# Antibody Fv designs against a bacterial ACT domain-containing protein

Target, a bacterial ACT domain-containing protein: MPRGNMIFFTNDDKPGVIGGIGTVLGKCNVNIAGMHLGRERQGGRALALLLVDDPVRTEVIEQVRKLANILSAKVVRV

Starting Fv, with heavy (HC) and light (LC) chains each numbered sequentially: VH: EVQLQQSGPELVKPGASVKISCKASGYTFTSYAMNWVKQSHGKNLEWIGLIDPGNGDTRYNQKFKGKATLTVDKSSRTAYMELLSLTSEDSAVYYCARLNDKLLTMDVWGAGTTVTVSS VL: DIQMTQTTSSLSASLGDRVTISCRASQDIDLDLHWYQQKPDGTVNLLIFYVVFLQSGVPSRFSGSGSGTDYSLTISNLEQEDIATYFCQQIESSPTTFGGGTKLEIK

Predicted structure:
């Protein structure tokens, strides 16, 4: 069965959020295969969907959740 | 471009079976699972199940186990759904829809096949 | 199973209007929600995935929002081609389920 490997997070729309995520993923040897960035309209929170090559380990998502300006984060699986 | 061609309308009697087809073109057939969706009364959409055309693995909505059987023919790039023991409640439009397995979206749909069960 | 409810089954609006279509889940679906458009001829298109992301080719007048159990699709500057029925879909748990649809008509 096909399986998605994605990190879906919401954040305050501040400089450096994507850079922080990239640093965590790099340190954990997680390769980003694709990225969707978005906002809810008008002053809404920012949302991001990161497609990754391999299943995301628990330690990785926990480190993402600890980053400044991250409001929520989850791993999306089938 | 990416297309899903579904077989034409079916008029069938209660108690019979019907097999409808969904031929894929414009993409690598074995790389995307195929969903089937029932639409009743021009409104209600219900997921029937999906099939992985690479290995034939299926997953069914429990409601449709025993009613629907999903298969594929890789050589003709065609997915099939067979509906068994038809009743008037099976009258509906049936869609195939390709699963984008990276995003988990039904990103391409067939045009639908109308099945009408009447005596 | 998770039930998806679109309480407005039919909606009439004028060209140029902003309309909002609501979708409510019977339990938290944690942003695992897509929107589809079904044209009057039966053609179904993916519009929005994971609440806010537009599928390629979808005009920017479509947008989405929501969290938890409450989600919405907004169409700004309504055009004739937007006559359709709109469905939400949850993918949080199997079986995936759809809302009952909201039929949009132009007066």
């Amino acid at each position: 069965m096909p399986r998605g490997n994605m990190i879906f997070f919401t954040n305050d729309d501040k400089p450096g959020v994507i850079g922080g995520i990239g640093t965590v993923l790099g340190k954990c040897n997680v390769n980003i295969a694709g990225m969707h960035l978005g906002r809810e309209r008008q002053g809404g929170r920012a949302l991001a969907l990161l497609l990754v090559d391999d299943p995301v380990r628990t330690e990785v998502i926990e480190q993402v959740r600890k980053l400044a300006n991250i409001l929520s984060a989850k791993v999306v699986r089938v | 471009e990416v297309q899903l061609q579904q077989s034409g309308p079916e008029l069938v009697k209660p108690g019979a079976s019907v097999k409808i087809s969904c031929k894929a073109s414009g993409y690598t057939f074995t790389s995307y699972a195929m969903n089937w969706v029932k639409q009743s009364h021009g409104k209600n959409l219900e997921w029937i199940g999906l099939i992985d055309p690479g290995n034939g693995d299926t997953r069914y909505n429990q409601k449709f186990k025993g009613k629907a059987t999903l298969t594929v023919d890789k050589s003709s790039r065609t997915a099939y759904m067979e509906l068994l023991s038809l009743t008037s409640e099976d009258s509906a439009v049936y869609y195939c829809a390709r699963l984008n397995d990276k995003l988990l979206t039904m990103d391409v749909w067939g045009a639908g096949t109308t099945v009408t069960v009447s005596s | 199973d998770i039930q998806m409810t679109q309480t407005t089954s039919s909606l009439s609006a004028s060209l140029g209007d902003r309309v909002t279509i609501s979708c409510r889940a019977s339990q938290d679906i944690d942003l695992d929600l897509h929107w589809y458009q079904q044209k009057p001829d039966g053609t179904v298109n993916l519009l929005i995935f994971y609440v806010v992301f537009l599928q390629s080719g979808v005009p920017s007048r479509f947008s989405g929002s929501g969290s938890g159990t409450d989600y919405s699709l907004t169409i700004s500057n309504l055009e004739q081609e937007d006559i359709a029925t709109y469905f939400c879909q949850q993918i949080e748990s199997s079986p995936t389920t759809f809302g009952g649809g909201t039929k949009l008509e132009i007066k």

All structures and binding outcomes here were computed predictions, and none was measured in an assay.

## HC D52→L and HC K102→I

HC D52 in CDR-H2 grazed target M1, and HC K102 in CDR-H3 grazed target M6 and L51. With these changes, the binder ended up with worse predicted binding than its parent, the starting design. L52 found no lasting contact, and I102 only brushed target M6, L51 and V78, so the added hydrophobic surface probably stayed largely unburied.

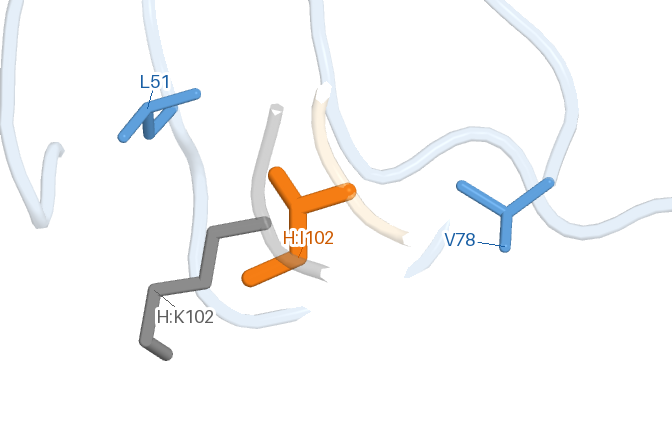
HC K102→I near target L51 and V78, with the old side chain gray, the new one orange and target residues blue. The close-ups each come from a single predicted structure, whose polar contacts are dashed; the discussion ignores those that don't recur across predictions.

## HC T58→A and LC L31→R

HC T58 made no stable target contact, while LC L31 in CDR-L1 lay against target F8. Modelled binding moved downward relative to the parent. A58 stayed out of contact. R31 packed against target F8 and L47 and formed a salt bridge with E40, but sat near the like-charged R45. LC G66 lost its backbone hydrogen bond to that arginine, so repulsion may have outweighed the new bridge.

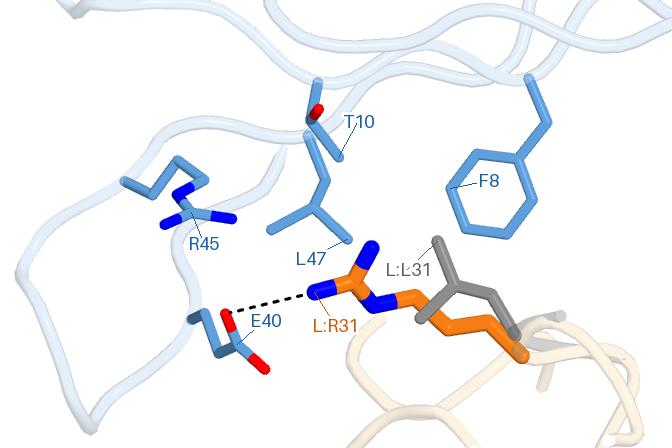
LC L31→R with target F8, E40, R45 and L47.

## HC D52→M and LC F53→Y

HC D52 was only marginally in touch with target M1, whereas LC F53 in CDR-L2 covered target F8, H36, L37, L47, A48 and L49. With both changes in place, the binder was predicted to fall far short of the parent. No reliable pose emerged. A hydroxyl may be hard to accommodate on this mostly nonpolar patch, though the HC change could also have contributed.

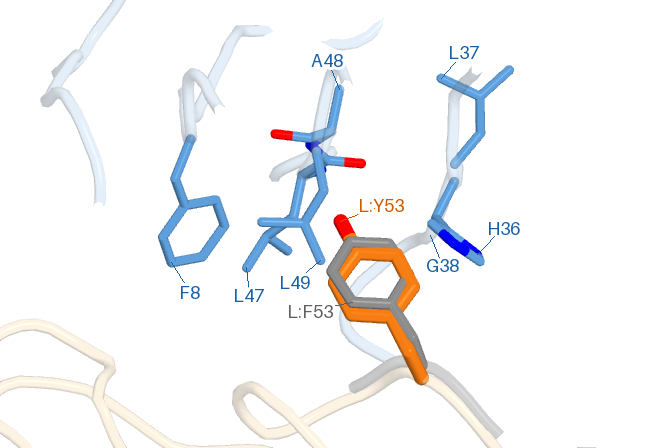
LC F53→Y with target F8, H36, L37 and L47 to L49.

## HC D52→W and LC D32→G

HC D52 skimmed target M1, and LC D32 in CDR-L1 formed a salt bridge with target K74. In predicted binding, this candidate was inferior to the parent. Despite its size, W52 still only skimmed M1. G32 gave up the bridge, a plausible cost, and HC D101 also slipped off target P2.

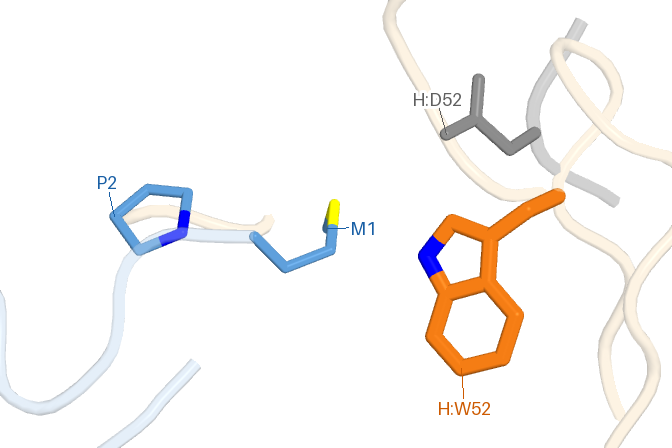
HC D52→W beside target M1 and P2.

## LC L31→E and LC D32→E

LC L31 rested on target F8, and LC D32 paired with target K74. For this variant, computed affinity declined. E31 kept F8 and gained a salt bridge to target R45, while E32 still bridged K74. LC F53 lost touch with F8, but the contacts did not clearly explain the decline.

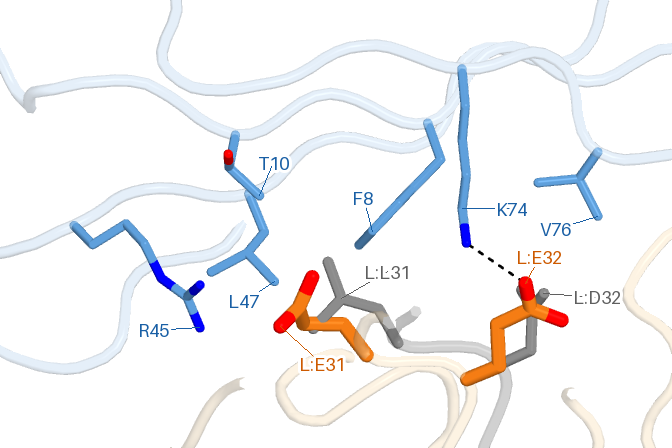
LC L31→E and D32→E with target F8, R45 and K74.

## HC D101→E and LC F53→G

HC D101 in CDR-H3 leaned on target P2, and LC F53 spanned the strand patch around target L47. The candidate's predicted affinity was lower than the parent's. The pose shifted, leaving E101 just grazing target V78 and G53 grazing H36 and L49. LC D32 also lost its bridge to target K74. Removing the ring probably took away an anchor.

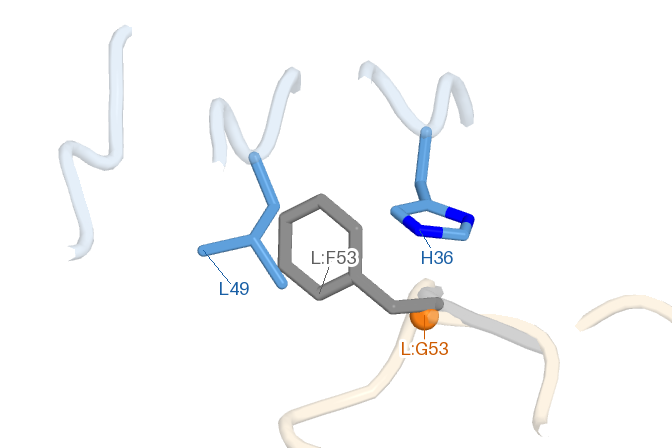
LC F53→G near target H36 and L49, with the old binder laid onto the new pose.

## HC R59→K and LC Y50→N

HC R59 touched target M1, and LC Y50 in CDR-L2 lay across target M6, F8 and L49. The binder ended up far worse in predicted binding, and could not be placed with confidence. Small, polar asparagine would cover those hydrophobic residues poorly, making it the likelier cause.

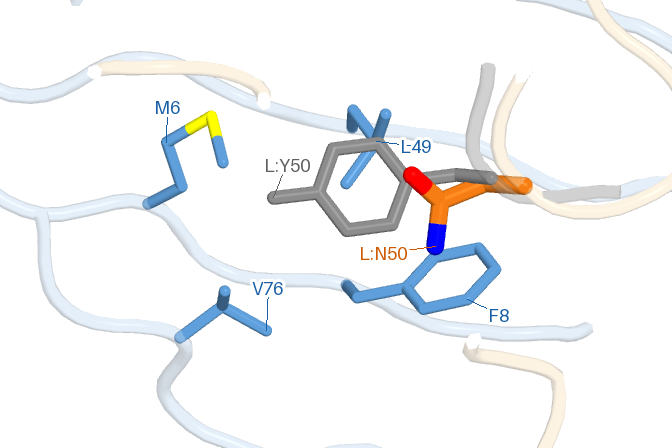
LC Y50→N with target M6, F8, L49 and V76.

## HC L103→A and LC V52→I

HC L103 in CDR-H3 brushed target M6, H36, L49 and L51, while LC V52 in CDR-L2 packed against target L47. Modelled binding moved upward, and this candidate became the parent. A103 only grazed M6 and L49, but I52 reached target G38 and R39 as well as L47, and HC K102 settled onto target L51. Some LC aromatic contacts lapsed. The extra methyl group may have filled space, and the trimmed loop may have seated better; their effects were not separated.

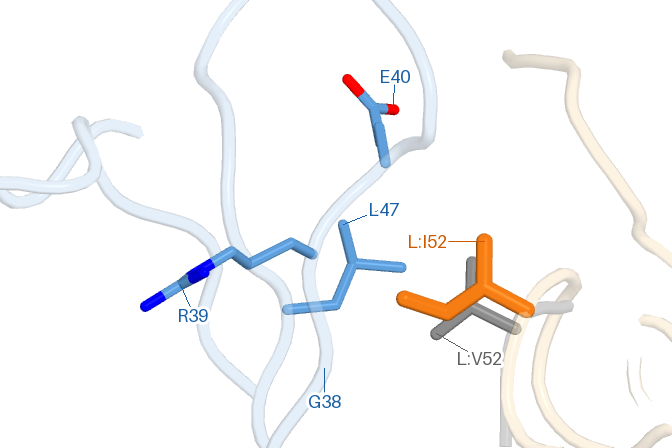
LC V52→I with target G38, R39, E40 and L47.

## LC D32→G and LC I52→T

LC D32 bridged target K74, and LC I52 sat against target G38, R39 and L47. With these changes in place, the binder was predicted to underperform the parent by a wide margin. It had no dependable pose. D32→G had earlier been compatible with a pose, so a smaller, polar residue at 52 probably compounded the loss of the salt bridge.

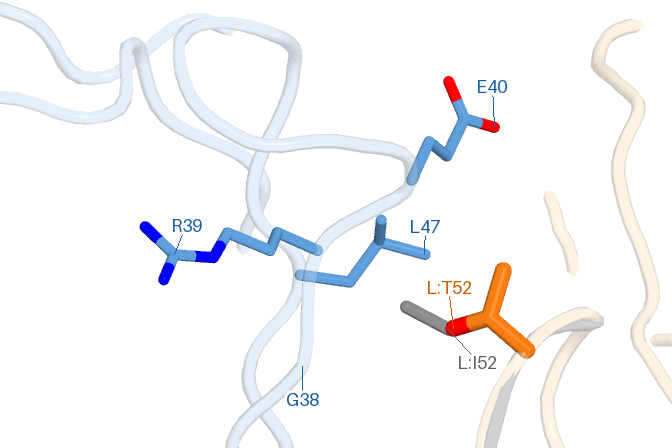
LC I52→T with target G38, R39, E40 and L47.

## HC D101→N and HC L104→I

In the parent's CDR-H3, D101 contacted target P2, and L104 contacted target M6, V76 and V78. The pair made the binder superior in predicted binding, and both changes were carried forward. N101 hydrogen-bonded to the P2 backbone and packed against target G4 and V78, while I104 kept leucine's partners. HC A33 replaced HC R59 on target M1. Unlike aspartate, asparagine can donate a side-chain hydrogen bond, which may explain the gain, though I104 could share the credit.

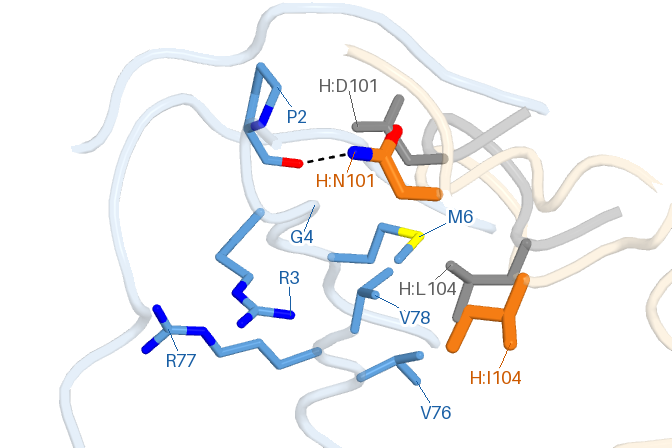
HC D101→N and L104→I with target P2, G4, M6, V76 and V78.

## HC D52→N and LC I52→G

HC D52 lay at the fringe of target M1, and LC I52 covered target G38, R39 and L47. Computed affinity declined steeply. HC N52 had no lasting contact, LC G52 only skimmed G38 and L47, and HC N101 lost its hydrogen bond to target P2. Deleting the isoleucine side chain probably left a gap that loosened the wider interface.

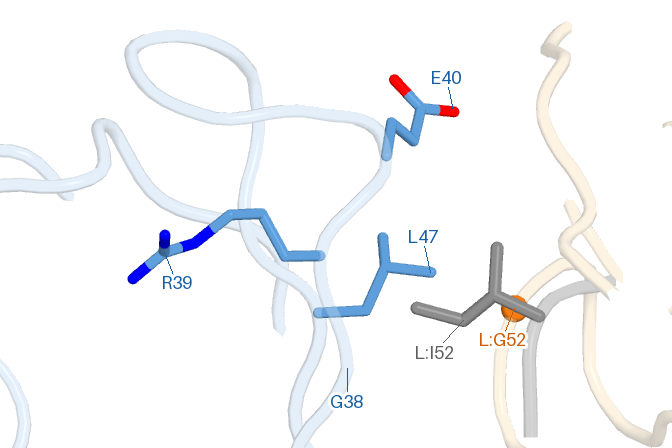
LC I52→G with target G38, R39, E40 and L47.

## HC R59→Y and HC K102→F

HC R59 no longer held a target contact, and HC K102 rested on target L51. Predicted affinity was much lower than the parent's. Y59 reached target M1 and F102 kept L51, but HC A33 lost M1, HC N101 lost its hydrogen bond and HC I104 left target M6. The new rings may have disturbed the seating of CDR-H3.

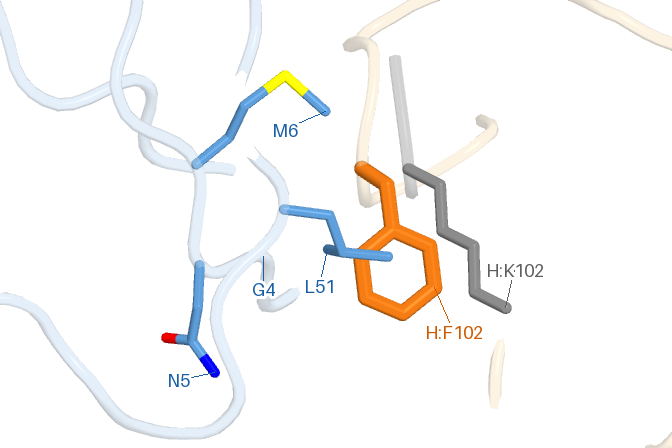
HC K102→F with target G4, N5, M6 and L51.

## LC L31→Y and LC Y50→R

LC L31 touched target F8, and LC Y50 touched target F8 and L49. The binder ended up with far worse predicted binding. Y31 spread over target F8, T10, R45 and L47 and hydrogen-bonded to R45, although LC G66 lost its own bond there. R50 kept the old partners and added target V76, but brought positive charge close to K74. That repulsion on a hydrophobic patch may have outweighed the extra packing.

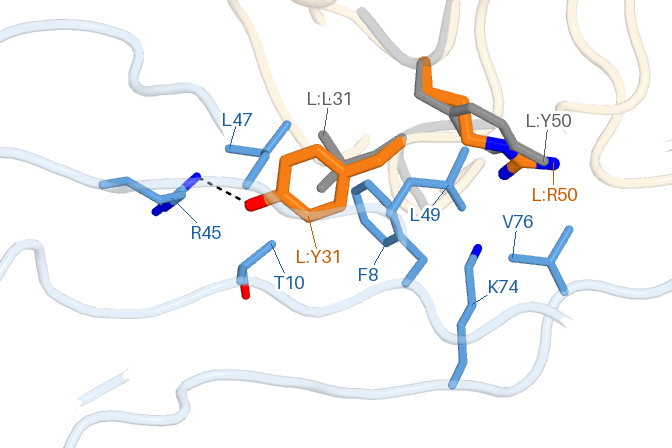
LC L31→Y and Y50→R with target F8, R45, L49 and K74.

## LC D30→E and LC F53→I

LC D30 in CDR-L1 held target K74 through packing, a salt bridge and a backbone hydrogen bond. LC F53 lay on target H36, L37, L47 and A48. Modelled binding moved sharply downward. E30 kept both polar interactions but lost the packing, and I53 retained only H36 and L37. A branched side chain apparently could not span the strands as the flat ring had, though E30 may also have cost something.

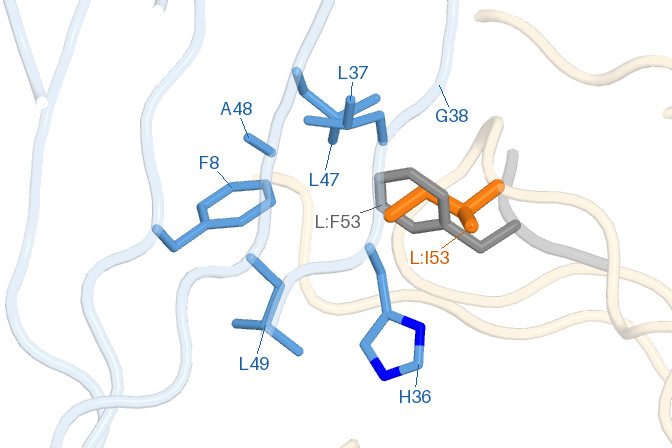
LC F53→I with target H36, L37, L47 and A48.

## HC I104→L and LC I52→V

HC I104 contacted target M6, V76 and V78, and LC I52 contacted target G38, R39 and L47. With both returned to their starting residues, the binder was predicted to underperform the parent. L104 lost V76 and V52 lost R39, and wider packing by LC F53 did not compensate. Isoleucine's shape likely mattered at one or both sites.

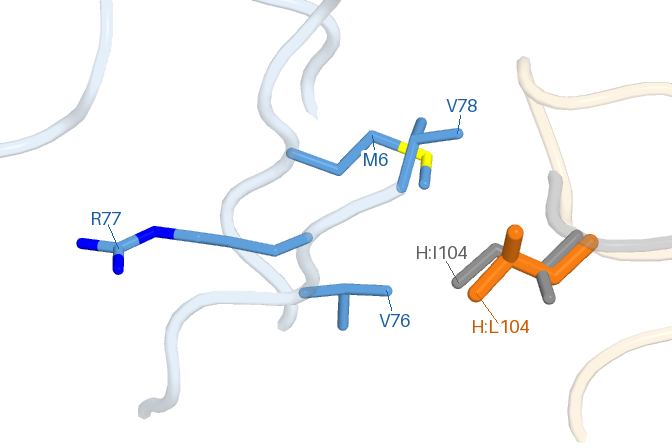
HC I104→L with target M6, V76, R77 and V78.

## HC Y32→W and HC K102→V

HC Y32 in CDR-H1 grazed target M1, while HC K102 lay against target L51. In predicted binding, this candidate was far inferior to the parent. W32 made no stable contact, and V102 packed against target M6 and L51. As in the K102→F candidate, HC N101 lost its hydrogen bond and HC I104 lost M6, suggesting that a hydrophobic residue at 102 may unsettle its neighbors.

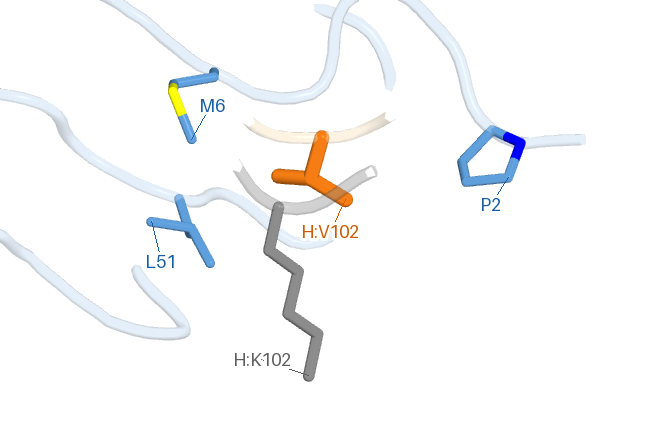
HC K102→V with target P2, M6 and L51.

## HC N101→D and LC I52→V

HC N101 hydrogen-bonded to target P2 and packed against G4 and V78, while LC I52 touched target G38, R39 and L47. For this double reversion, computed affinity declined. D101 contacted only target R3, V52 again lost R39, and HC I104 lost target V76. This was consistent with a role for the amide, although both reversion candidates shared V52.

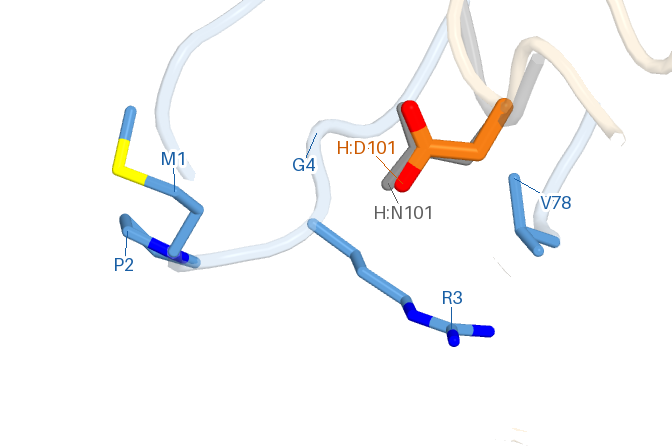
HC N101→D with target M1, P2, R3, G4 and V78.

## Final design

The best design combined HC D101→N, HC L103→A, HC L104→I and LC V52→I. It was predicted to bind far better than the start, with moderate confidence in the modelled interface.

Final sequence: VH: EVQLQQSGPELVKPGASVKISCKASGYTFTSYAMNWVKQSHGKNLEWIGLIDPGNGDTRYNQKFKGKATLTVDKSSRTAYMELLSLTSEDSAVYYCARLNNKAITMDVWGAGTTVTVSS VL: DIQMTQTTSSLSASLGDRVTISCRASQDIDLDLHWYQQKPDGTVNLLIFYVIFLQSGVPSRFSGSGSGTDYSLTISNLEQEDIATYFCQQIESSPTTFGGGTKLEIK

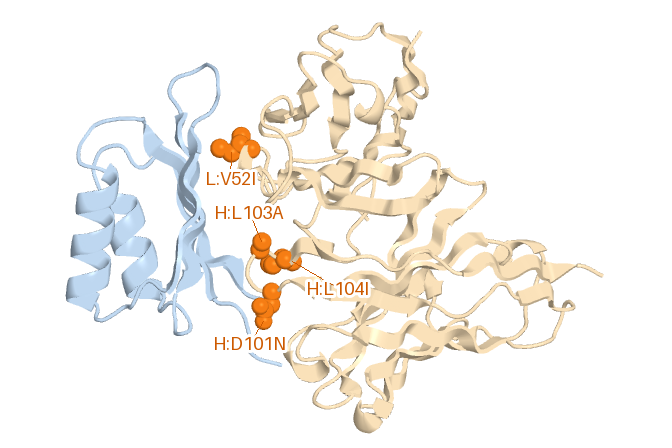
The final complex, with the target pale blue, the binder pale orange and side chains that differ from the start as orange spheres.

## What the target wants from a binder

Changes came in pairs, so single-position preferences remained inferences. On the target's strand face, the predictions favored aromatic LC Y50 over F8 and L49, flat LC F53 over H36, L37, L47 and A48, and hydrophobic LC I52 against G38, R39 and L47. At the edge, they favored LC L31 on target F8 and short acids at LC 30 and 32 for target K74.

In CDR-H3, they favored an amide at HC 101 for the target P2 backbone, lysine at 102 against target L51, a small residue at 103, and isoleucine at 104 against target M6, V76 and V78.

They disfavored positive charge near target R45 or K74, smaller or more polar residues at LC 50, 52 and 53, and hydrophobic replacements for HC K102. No candidate with added bulk near target M1 improved predicted binding, and extra contacts or salt bridges alone did not ensure a gain.